Target, an SCP domain-containing protein from bacteria: MSDAPTDLFSAINAERTARGLPALAWDADVASVAQERSDDMAALGYFSHTSPTGETAFSLMDARGIPYGWAGENLARNNYPADQQVAVAIQDLMASAPHCDNLLSANYTYLGVGVAQDGAGMVYYTMIFIGPP

Starting antibody Fv: VH: QVQLVQSGSEVKKPGASVKVSCKASGYNFLQALISWVRQAPGQGLEWMGWILIKRGKTKYGNNLQGRVTVTTDTSTATAYMEVRSLTSDDTAVYYCARTDVRNPTSGFDVWGQGTLVTVSS VL: DVVMTQSPLSLPVTLGQPASISCRSSQSLLDSYGENFLNWFQQRPGQSPRRLIYKGSNRASGVPDRFSGSGSGTTFTLKISRVEAEDVGIYYCMQNLKNPYTFGQGTKVEIK

Backbone model:
């Protein structure tokens, strides 16, 4: 089984470098927040930037003391076969102007990715981008 | 049919505790955030707290000073709210209300019928 | 805490006429992705509240189309296009973006 967080991270950087943007560096603390977000969506069955209890990527990063001056979150979900899941997620994000703007923003320097699957086979992807304070 | 049915009214003395039940039916009990809201006579609504049923996670309002505990019994699809150290200021109708966790922006889509708690000496 | 301020607090209305209720929050109710966490509830005399509007403008299932919500960010309006006798009661706005969830003071709608 491929490592979906690493595959998505690499695919995002491929889109950026193809357009002359610097690759984003992986941030393990940001990735842990992204993973919590994906786990929560898979467990509770919602798909939203705000959890049922009011948490966001931003509030979770703030509570953990993760510094940033710029931050953004992209979400995706699909239930395609495992060898197509990341490619479909990227295609959908690139087709959406707000998500594409996050992916290609020059304000970000770090990326963390989280991935979780629910009991029905739906896969939830969280991409959290940060830039320096 | 989605319903929340609460326990009956209660009369309590100052210093006592009260525990109000809220029995759910017609939906998956675990797919809910249950809030408790009270309304003193002639007054507005005050949110007291919520419980995220599936995780047992709780959050409480600032004015309750640790006197409120919200719990659940998943085997009976029932949420409970207990207020300790009652004073006359706690006289109110207490409501339970559901948020469907799959639609967190949807607010309280179902309300219980309310439980009057009267605190008098 | 996010403070919710309703205006007016008392609204006498003639049957068949429109009514309009304003709700202002002390902080924006837009999340970072553009969703408003603003709800309107109706409480008829002697009854529990019921949801009318969520996300600022979405009418709940079973709510008559004479009810509409508008606004974004910090300023929201509930409108009743033609008041009926069954619309008597108290109307509350509520935010559920930030804990603690907070309500406006309520607006009492009554037939004059």
């Amino acid at each position: 089984m491929s490592d979906a967080p690493t595959d998505l991270f690499s695919a995002i950087n491929a889109e950026r470098t193809a357009r002359g943007l610097p690759a984003l560096a992986w941030d393990a603390d940001v990735a842990s927040v992204a993973q919590e977000r994906s786990d929560d969506m898979a467990a509770l069955g919602y798909f939203s930037h705000t959890s049922p209890t009011g948490e966001t990527a931003f509030s979770l990063m703030d509570a953990r003391g993760i510094p940033y001056g710029w931050a953004g979150e992209n979400l995706a979900r699909n239930n395609y076969p495992a060898d197509q899941q990341v490619a479909v997620a990227i295609q959908d994000l690139m087709a959406s102007a707000p998500h594409c703007d996050n992916l290609l923003s020059a304000n970000y320097t770090y990326l963390g990715v989280g991935v979780a699957q629910d009991g029905a086979g739906m896969v939830y992807y969280t991409m959290i981008f940060i830039g320096p304070p | 049919q989605v319903q929340l049915v609460q326990s009956g009214s209660e009369v309590k003395k100052p210093g006592a505790s009260v525990k109000v039940s809220c029995k759910a039916s017609g939906y998956n009990f675990l797919q809910a955030l249950i809030s408790w809201v009270r309304q003193a006579p002639g007054q507005g609504l005050e949110w007291m707290g919520w419980i995220l049923i599936k995780r047992g996670k709780t959050k409480y309002g600032n004015n309750l000073q640790g006197r409120v505990t919200v719990t659940t019994d998943t085997s009976t699809a029932t949420a409970y709210m207990e207020v300790r150290s009652l004073t006359s200021d706690d006289t109110a109708v207490y409501y339970c209300a559901r948020t469907d966790v799959r639609n967190p922006t949807s607010g309280f889509d179902v309300w219980g019928q309310g439980t009057l708690v009267t605190v008098s000496s | 805490d996010v403070v919710m301020t309703q205006s007016p607090l008392s609204l006498p209305v003639t049957l068949g006429q429109p009514a309009s209720i304003s709700c202002r929050s002390s902080q924006s109710l837009l999340d970072s992705y553009g969703e408003n966490f603003l709800n309107w509830f109706q409480q008829r005399p002697g009854q529990s509240p019921r949801r009318l509007i969520y996300k600022g403008s979405n009418r709940a299932s079973g709510v008559p189309d004479r009810f509409s919500g508008s606004g974004s960010g910090t300023t929201f309006t509930l409108k009743i296009s033609r008041v009926e006798a069954e619309d008597v009661g108290i109307y509350y706005c509520m935010q559920n973006l930030k804990n603690p969830y907070t309500f406006g003071q309520g607006t009492k709608v009554e037939i004059k």

The site centres on a target loop running from Gly45 to Thr56, flanked by helical Asp40, Ala43, Leu44 and Phe58 and by Glu73 on a strand. The heavy chain meets Leu44, Pro52 and Thr53 and forms salt bridges to Asp40 and Glu55, while CDR-L1 faces His49, Thr50 and Phe58. Antibody residues are marked VH or VL and numbered sequentially along each chain; unmarked residues are the target's. All structures and binding effects here are computed, and none is an experimental measurement. Each variant is compared with the parent, the best design up to that point.

VH Arg102Lys leaves predicted affinity about the same, and the parent stays. Both residues lie against Gly45 from CDR-H3, so either long, basic side chain appears to serve.

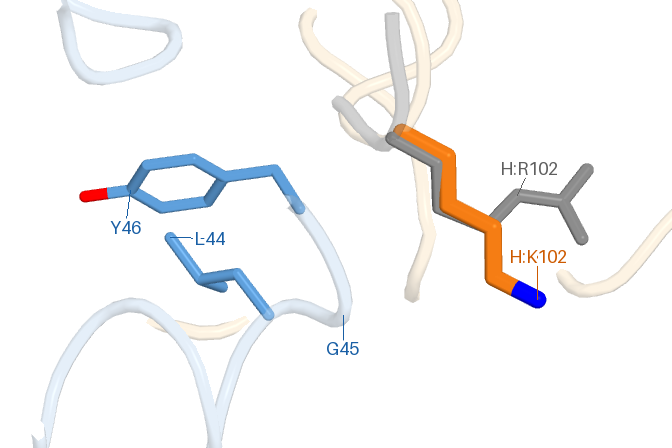
VH Arg102Lys beside Leu44, Gly45 and Tyr46, with the old side chain in gray, the new in orange and the target in blue. Dashes in these pictures mark polar contacts in a single prediction; only those that persist from model to model count as bonds in the text.

With VH Trp50His, predicted affinity is lower. The CDR-H2 tryptophan rests against Thr53, whereas the histidine variant yields no reliable complex. A smaller, more polar ring may cover the threonine less well.

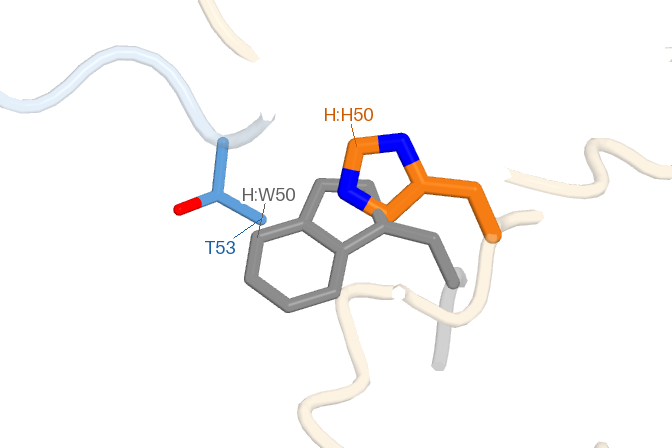
VH Trp50His beside Thr53.

VH Trp50Ser with VL Asp31Asn/Asn99Arg lowers predicted affinity. The original residues respectively contact Thr53 and hydrogen-bond to Thr50 and to the Thr53 backbone. The variant cannot be placed with confidence, and this comparison does not separate the mutations.

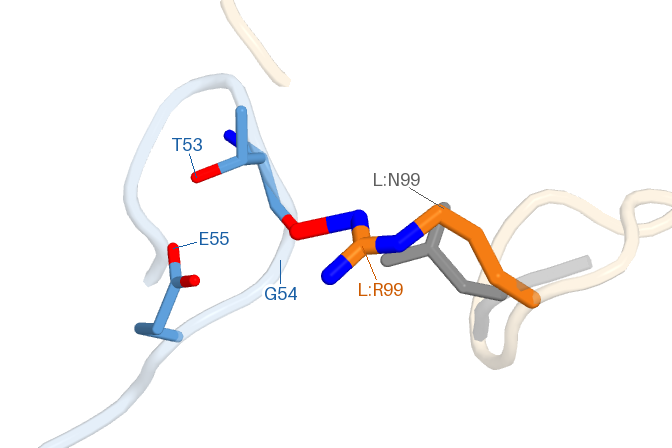
VL Asn99Arg near Thr53, Gly54 and Glu55.

VH Trp50Ser alone also gives lower predicted affinity and an uncertain binding mode, so it could account for the preceding result. Serine and histidine together suggest that Thr53 needs the broad indole surface, and VH Trp50 is retained.

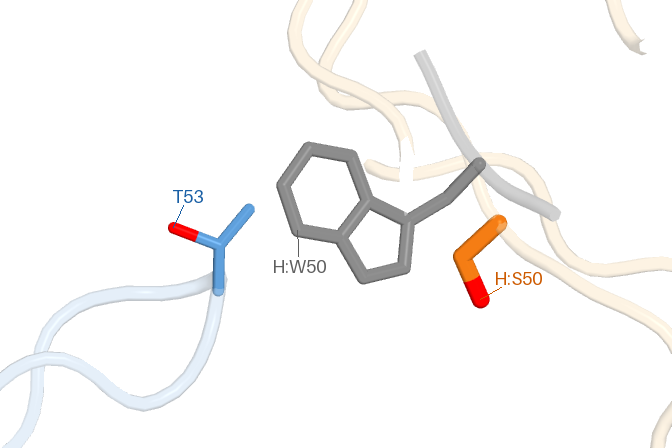
VH Trp50Ser beside Thr53.

For VH Arg55Phe/Pro104Asp with VL Tyr33Phe, predicted affinity is lower. These mutations remove the charge paired with Asp40, put a carboxylate where proline meets Ser51 and Pro52, and delete a hydroxyl from the residue bonded to the Glu73 backbone. Without a dependable structure, their contributions remain unresolved.

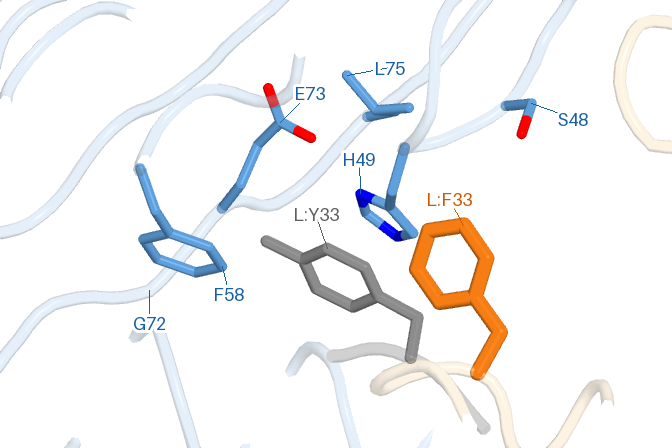
VL Tyr33Phe, overlaid on the parent's pose, near His49, Phe58 and Glu73.

VL Ser32Tyr raises predicted affinity and becomes the parent. Serine contacts only Phe58, but tyrosine also reaches Gly72 and hydrogen-bonds to the Glu73 backbone. A large ring with a polar tip seems to bridge helix and strand, outweighing the accompanying loss of the bond between VL Asp31 and Thr50.

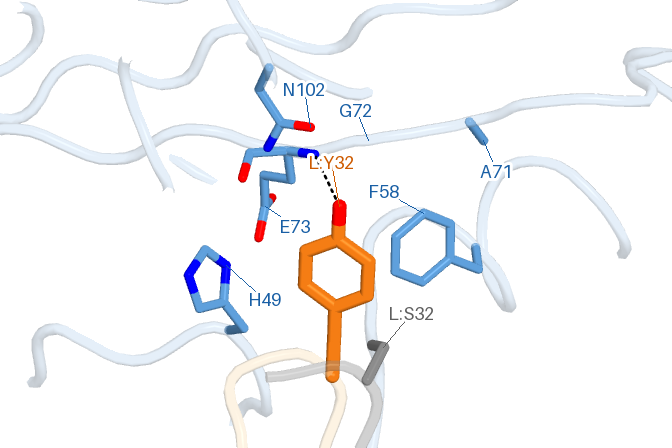
VL Ser32Tyr among His49, Phe58, Gly72, Glu73 and Asn102.

VL Tyr33Phe, now made alone, has essentially no effect on predicted affinity and is not kept. In this parent the tyrosine lies against His49 and the target's His99 and hydrogen-bonds to Asn74, Asn102 and the Glu73 backbone. Phenylalanine loses those bonds and settles against His49 and Phe58, implying that the hydroxyl adds little net benefit.

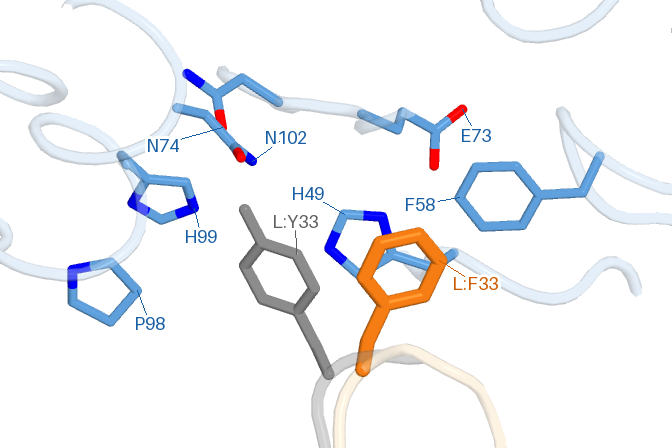
VL Tyr33Phe near the target's His49, Phe58, Glu73, Asn74, His99 and Asn102.

Predicted affinity with VL Asn99His is higher, and the mutation is carried forward. The CDR-L3 asparagine hydrogen-bonds to the Thr53 backbone, whereas histidine only grazes that residue, and VH Leu52 also loses contact with Leu44. The contacts do not explain the gain.

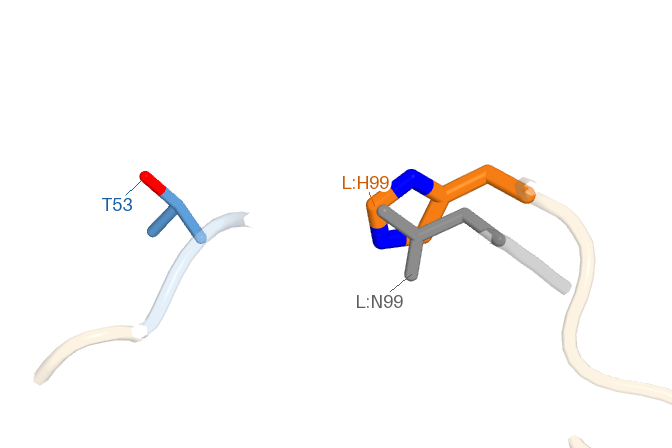
VL Asn99His beside Thr53.

VH Pro104Ile with VL Tyr32His/Tyr33Arg gives much lower predicted affinity. In the parent, the proline fits against Tyr46 and Pro52, both tyrosines meet Phe58, and they hydrogen-bond to the Ala71 backbone and His49, respectively. No credible complex emerges, possibly because CDR-H3 and CDR-L1 are disturbed together.

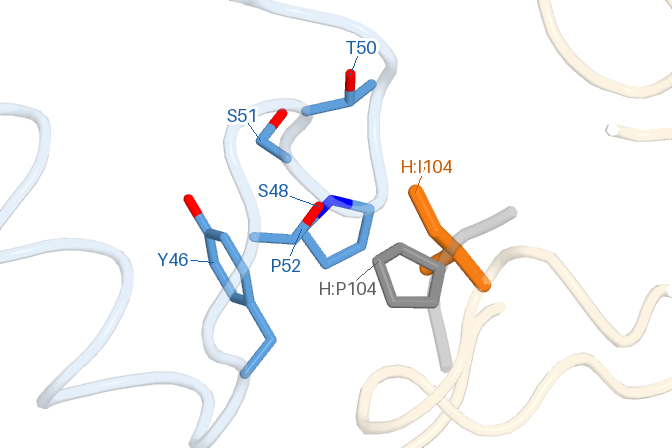
VH Pro104Ile near Tyr46, Ser48, Ser51 and Pro52.

VL Asp31Glu/Tyr33His/Leu97Lys has higher predicted affinity and replaces the parent. VL His33 keeps the packing and hydrogen bond with His49 but leaves Phe58. VL Glu31 brushes Thr56 as well as Thr50, and VL 97 makes no stable contact before or after. Meanwhile, VL Tyr32 gains packing against His49 and Glu73 and recovers its bond to the Glu73 backbone. A smaller neighbouring ring may give it room, although no mutation is isolated.

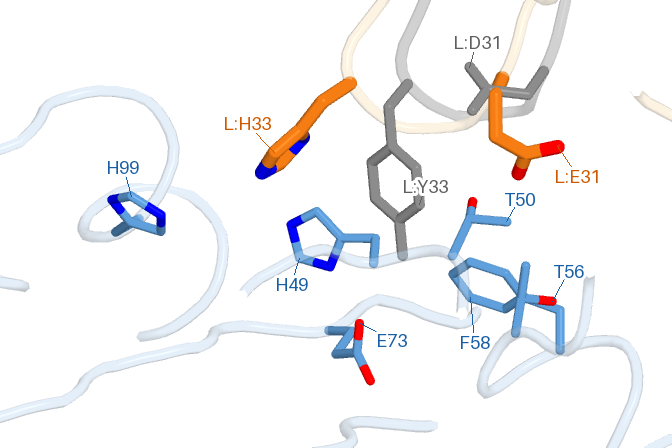
VL Tyr33His and Asp31Glu near His49, Thr50, Thr56 and Phe58.

VH Ile53Val/Lys54Ala with VL Phe37Asn yields higher predicted affinity, and all are carried forward. VH 53 has no persistent target contact in either form. Alanine at VH 54 gives up the lysine's bond to the Ala43 backbone and only skims Leu44, while VL Asn37 loses the phenylalanine's contact with Thr50. The lost contacts appear dispensable, but they leave the improvement unexplained.

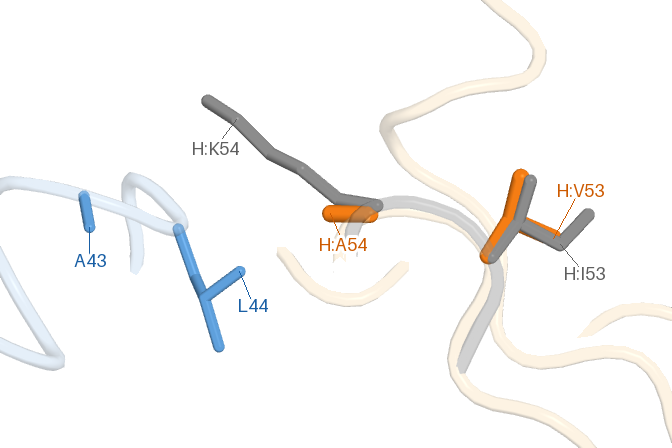
VH Lys54Ala and Ile53Val near Ala43 and Leu44.

VH Arg55Lys with VL Leu30Gln/Tyr32Ser results in lower predicted affinity. Lysine preserves the Asp40 salt bridge and the Leu44 contact, and VL 30 stays off the interface. VL Tyr32, however, packs against His49, Phe58, Gly72 and Glu73 and bonds to Asn102 and the Glu73 backbone, whereas serine scarcely reaches Phe58. This reversion is the likeliest cause.

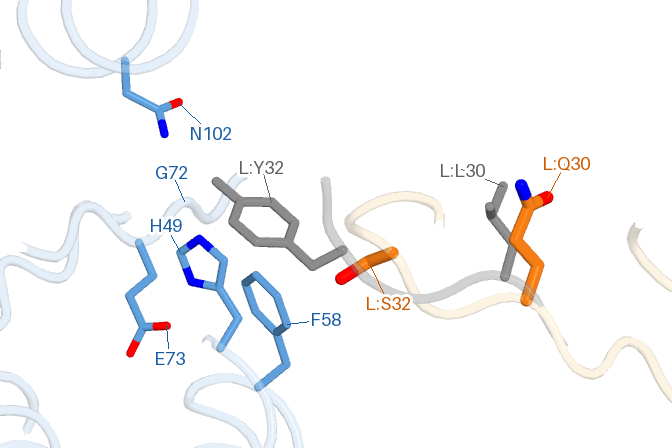
VL Tyr32Ser and Leu30Gln, with His49, Phe58, Gly72, Glu73 and Asn102.

After VH Arg102Tyr, predicted affinity is far lower. The arginine makes only glancing contact with Leu44, Gly45 and Tyr46, yet its replacement leaves no trustworthy complex. Since lysine was tolerated earlier, positive charge or flexibility may matter here, though the contacts cannot tell which.

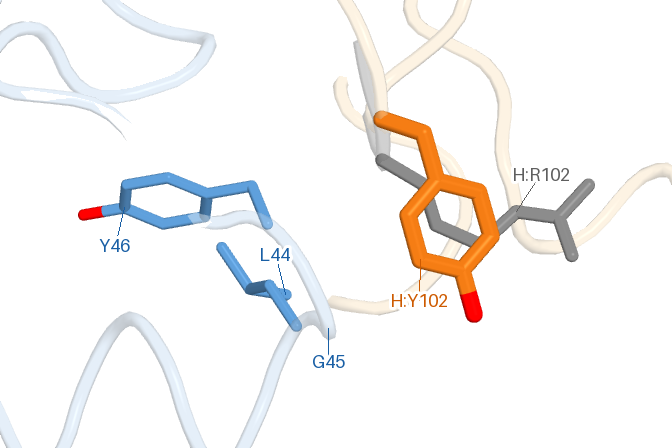
VH Arg102Tyr beside Leu44, Gly45 and Tyr46.

VH Val101Asp/Thr105Ile with VL Tyr32Asp sharply lowers predicted affinity. In the parent, the valine lies on Pro52, the threonine on Thr50 and the tyrosine between Phe58 and the strand. The variant's placement is uncertain, but carboxylates against nonpolar Pro52 and near acidic Glu73 are plausible liabilities.

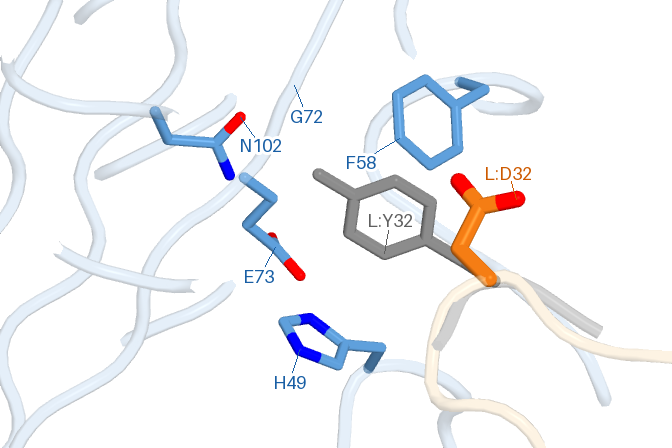
VL Tyr32Asp, overlaid on the parent's pose, near His49, Phe58, Gly72, Glu73 and Asn102.

For VH Leu33Gly/Ala54Gly with VL Tyr32Lys, predicted affinity is again much lower, with no well-defined complex. The glycines remove light contacts with Pro52, Thr53 and Leu44 and may loosen their loops. Lysine could in principle pair with Glu73 but lacks the ring that lies on Phe58. Any of these changes may contribute.

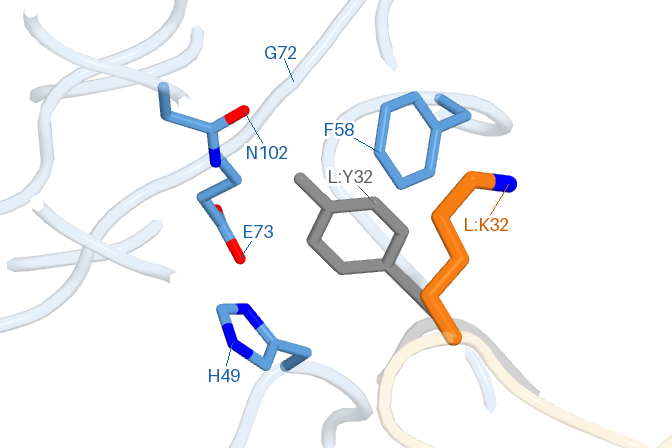
VL Tyr32Lys, overlaid on the parent's pose, near His49, Phe58, Gly72, Glu73 and Asn102.

VL Tyr32Leu gives lower predicted affinity, so the parent stands. Leucine keeps the Phe58 contact but loses His49, Gly72, Glu73 and Asn102. Hydrophobicity alone therefore seems insufficient without tyrosine's reach and hydroxyl.

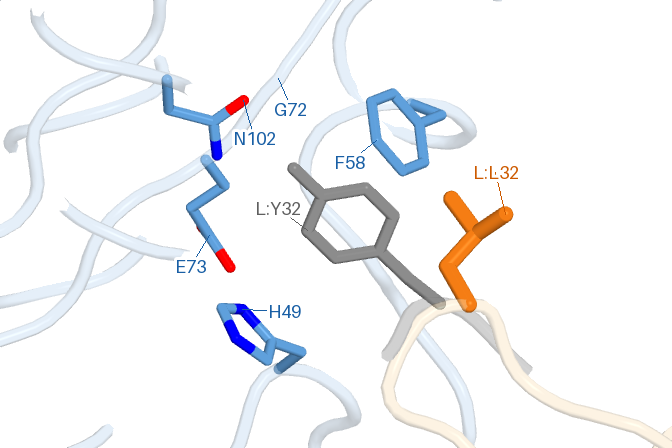
VL Tyr32Leu among His49, Phe58, Gly72, Glu73 and Asn102.

The best design carries VH Ile53Val/Lys54Ala and VL Asp31Glu/Ser32Tyr/Tyr33His/Phe37Asn/Leu97Lys/Asn99His. Its predicted affinity is far higher than that of the starting Fv, and its interface is modelled with confidence.

Final sequences: VH: QVQLVQSGSEVKKPGASVKVSCKASGYNFLQALISWVRQAPGQGLEWMGWILVARGKTKYGNNLQGRVTVTTDTSTATAYMEVRSLTSDDTAVYYCARTDVRNPTSGFDVWGQGTLVTVSS VL: DVVMTQSPLSLPVTLGQPASISCRSSQSLLEYHGENNLNWFQQRPGQSPRRLIYKGSNRASGVPDRFSGSGSGTTFTLKISRVEAEDVGIYYCMQNKKHPYTFGQGTKVEIK

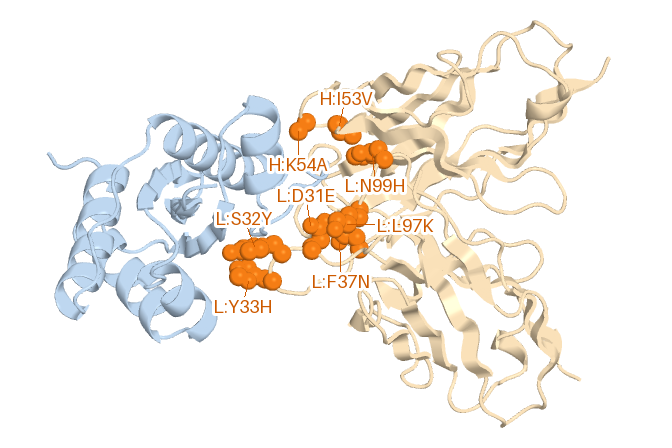
The final complex, with the target in pale blue, the Fv in pale orange and side chains that differ from the start as orange spheres.

Against this target, the predictions most clearly favor tyrosine at VL 32, spanning His49, Phe58 and Gly72 and bonding to Glu73 and Asn102, and tryptophan at VH 50 over Thr53. VL 33 accepts several rings against His49, with histidine in the best design, and VH 102 suits arginine or lysine. The favored interface also keeps nonpolar VH Leu52, Val101 and Pro104 around Pro52 and Thr53, VH Thr105 on Thr50, and basic VH Arg55 and Lys57 opposite Asp40 and Glu55, although none of these was varied alone. VL 99 does better as histidine, for reasons the contacts do not reveal.

The predictions argue against smaller side chains at VH 50, tyrosine at VH 102, and serine or leucine at VL 32. Charged residues at VL 32 and aspartate at VH 101 or 104 also look unfavorable, though they appear only in combinations. The hydrogen bonds from VH 54 and VL 31 and 99 to the target need not be preserved, since predicted affinity rises in variants that lose them.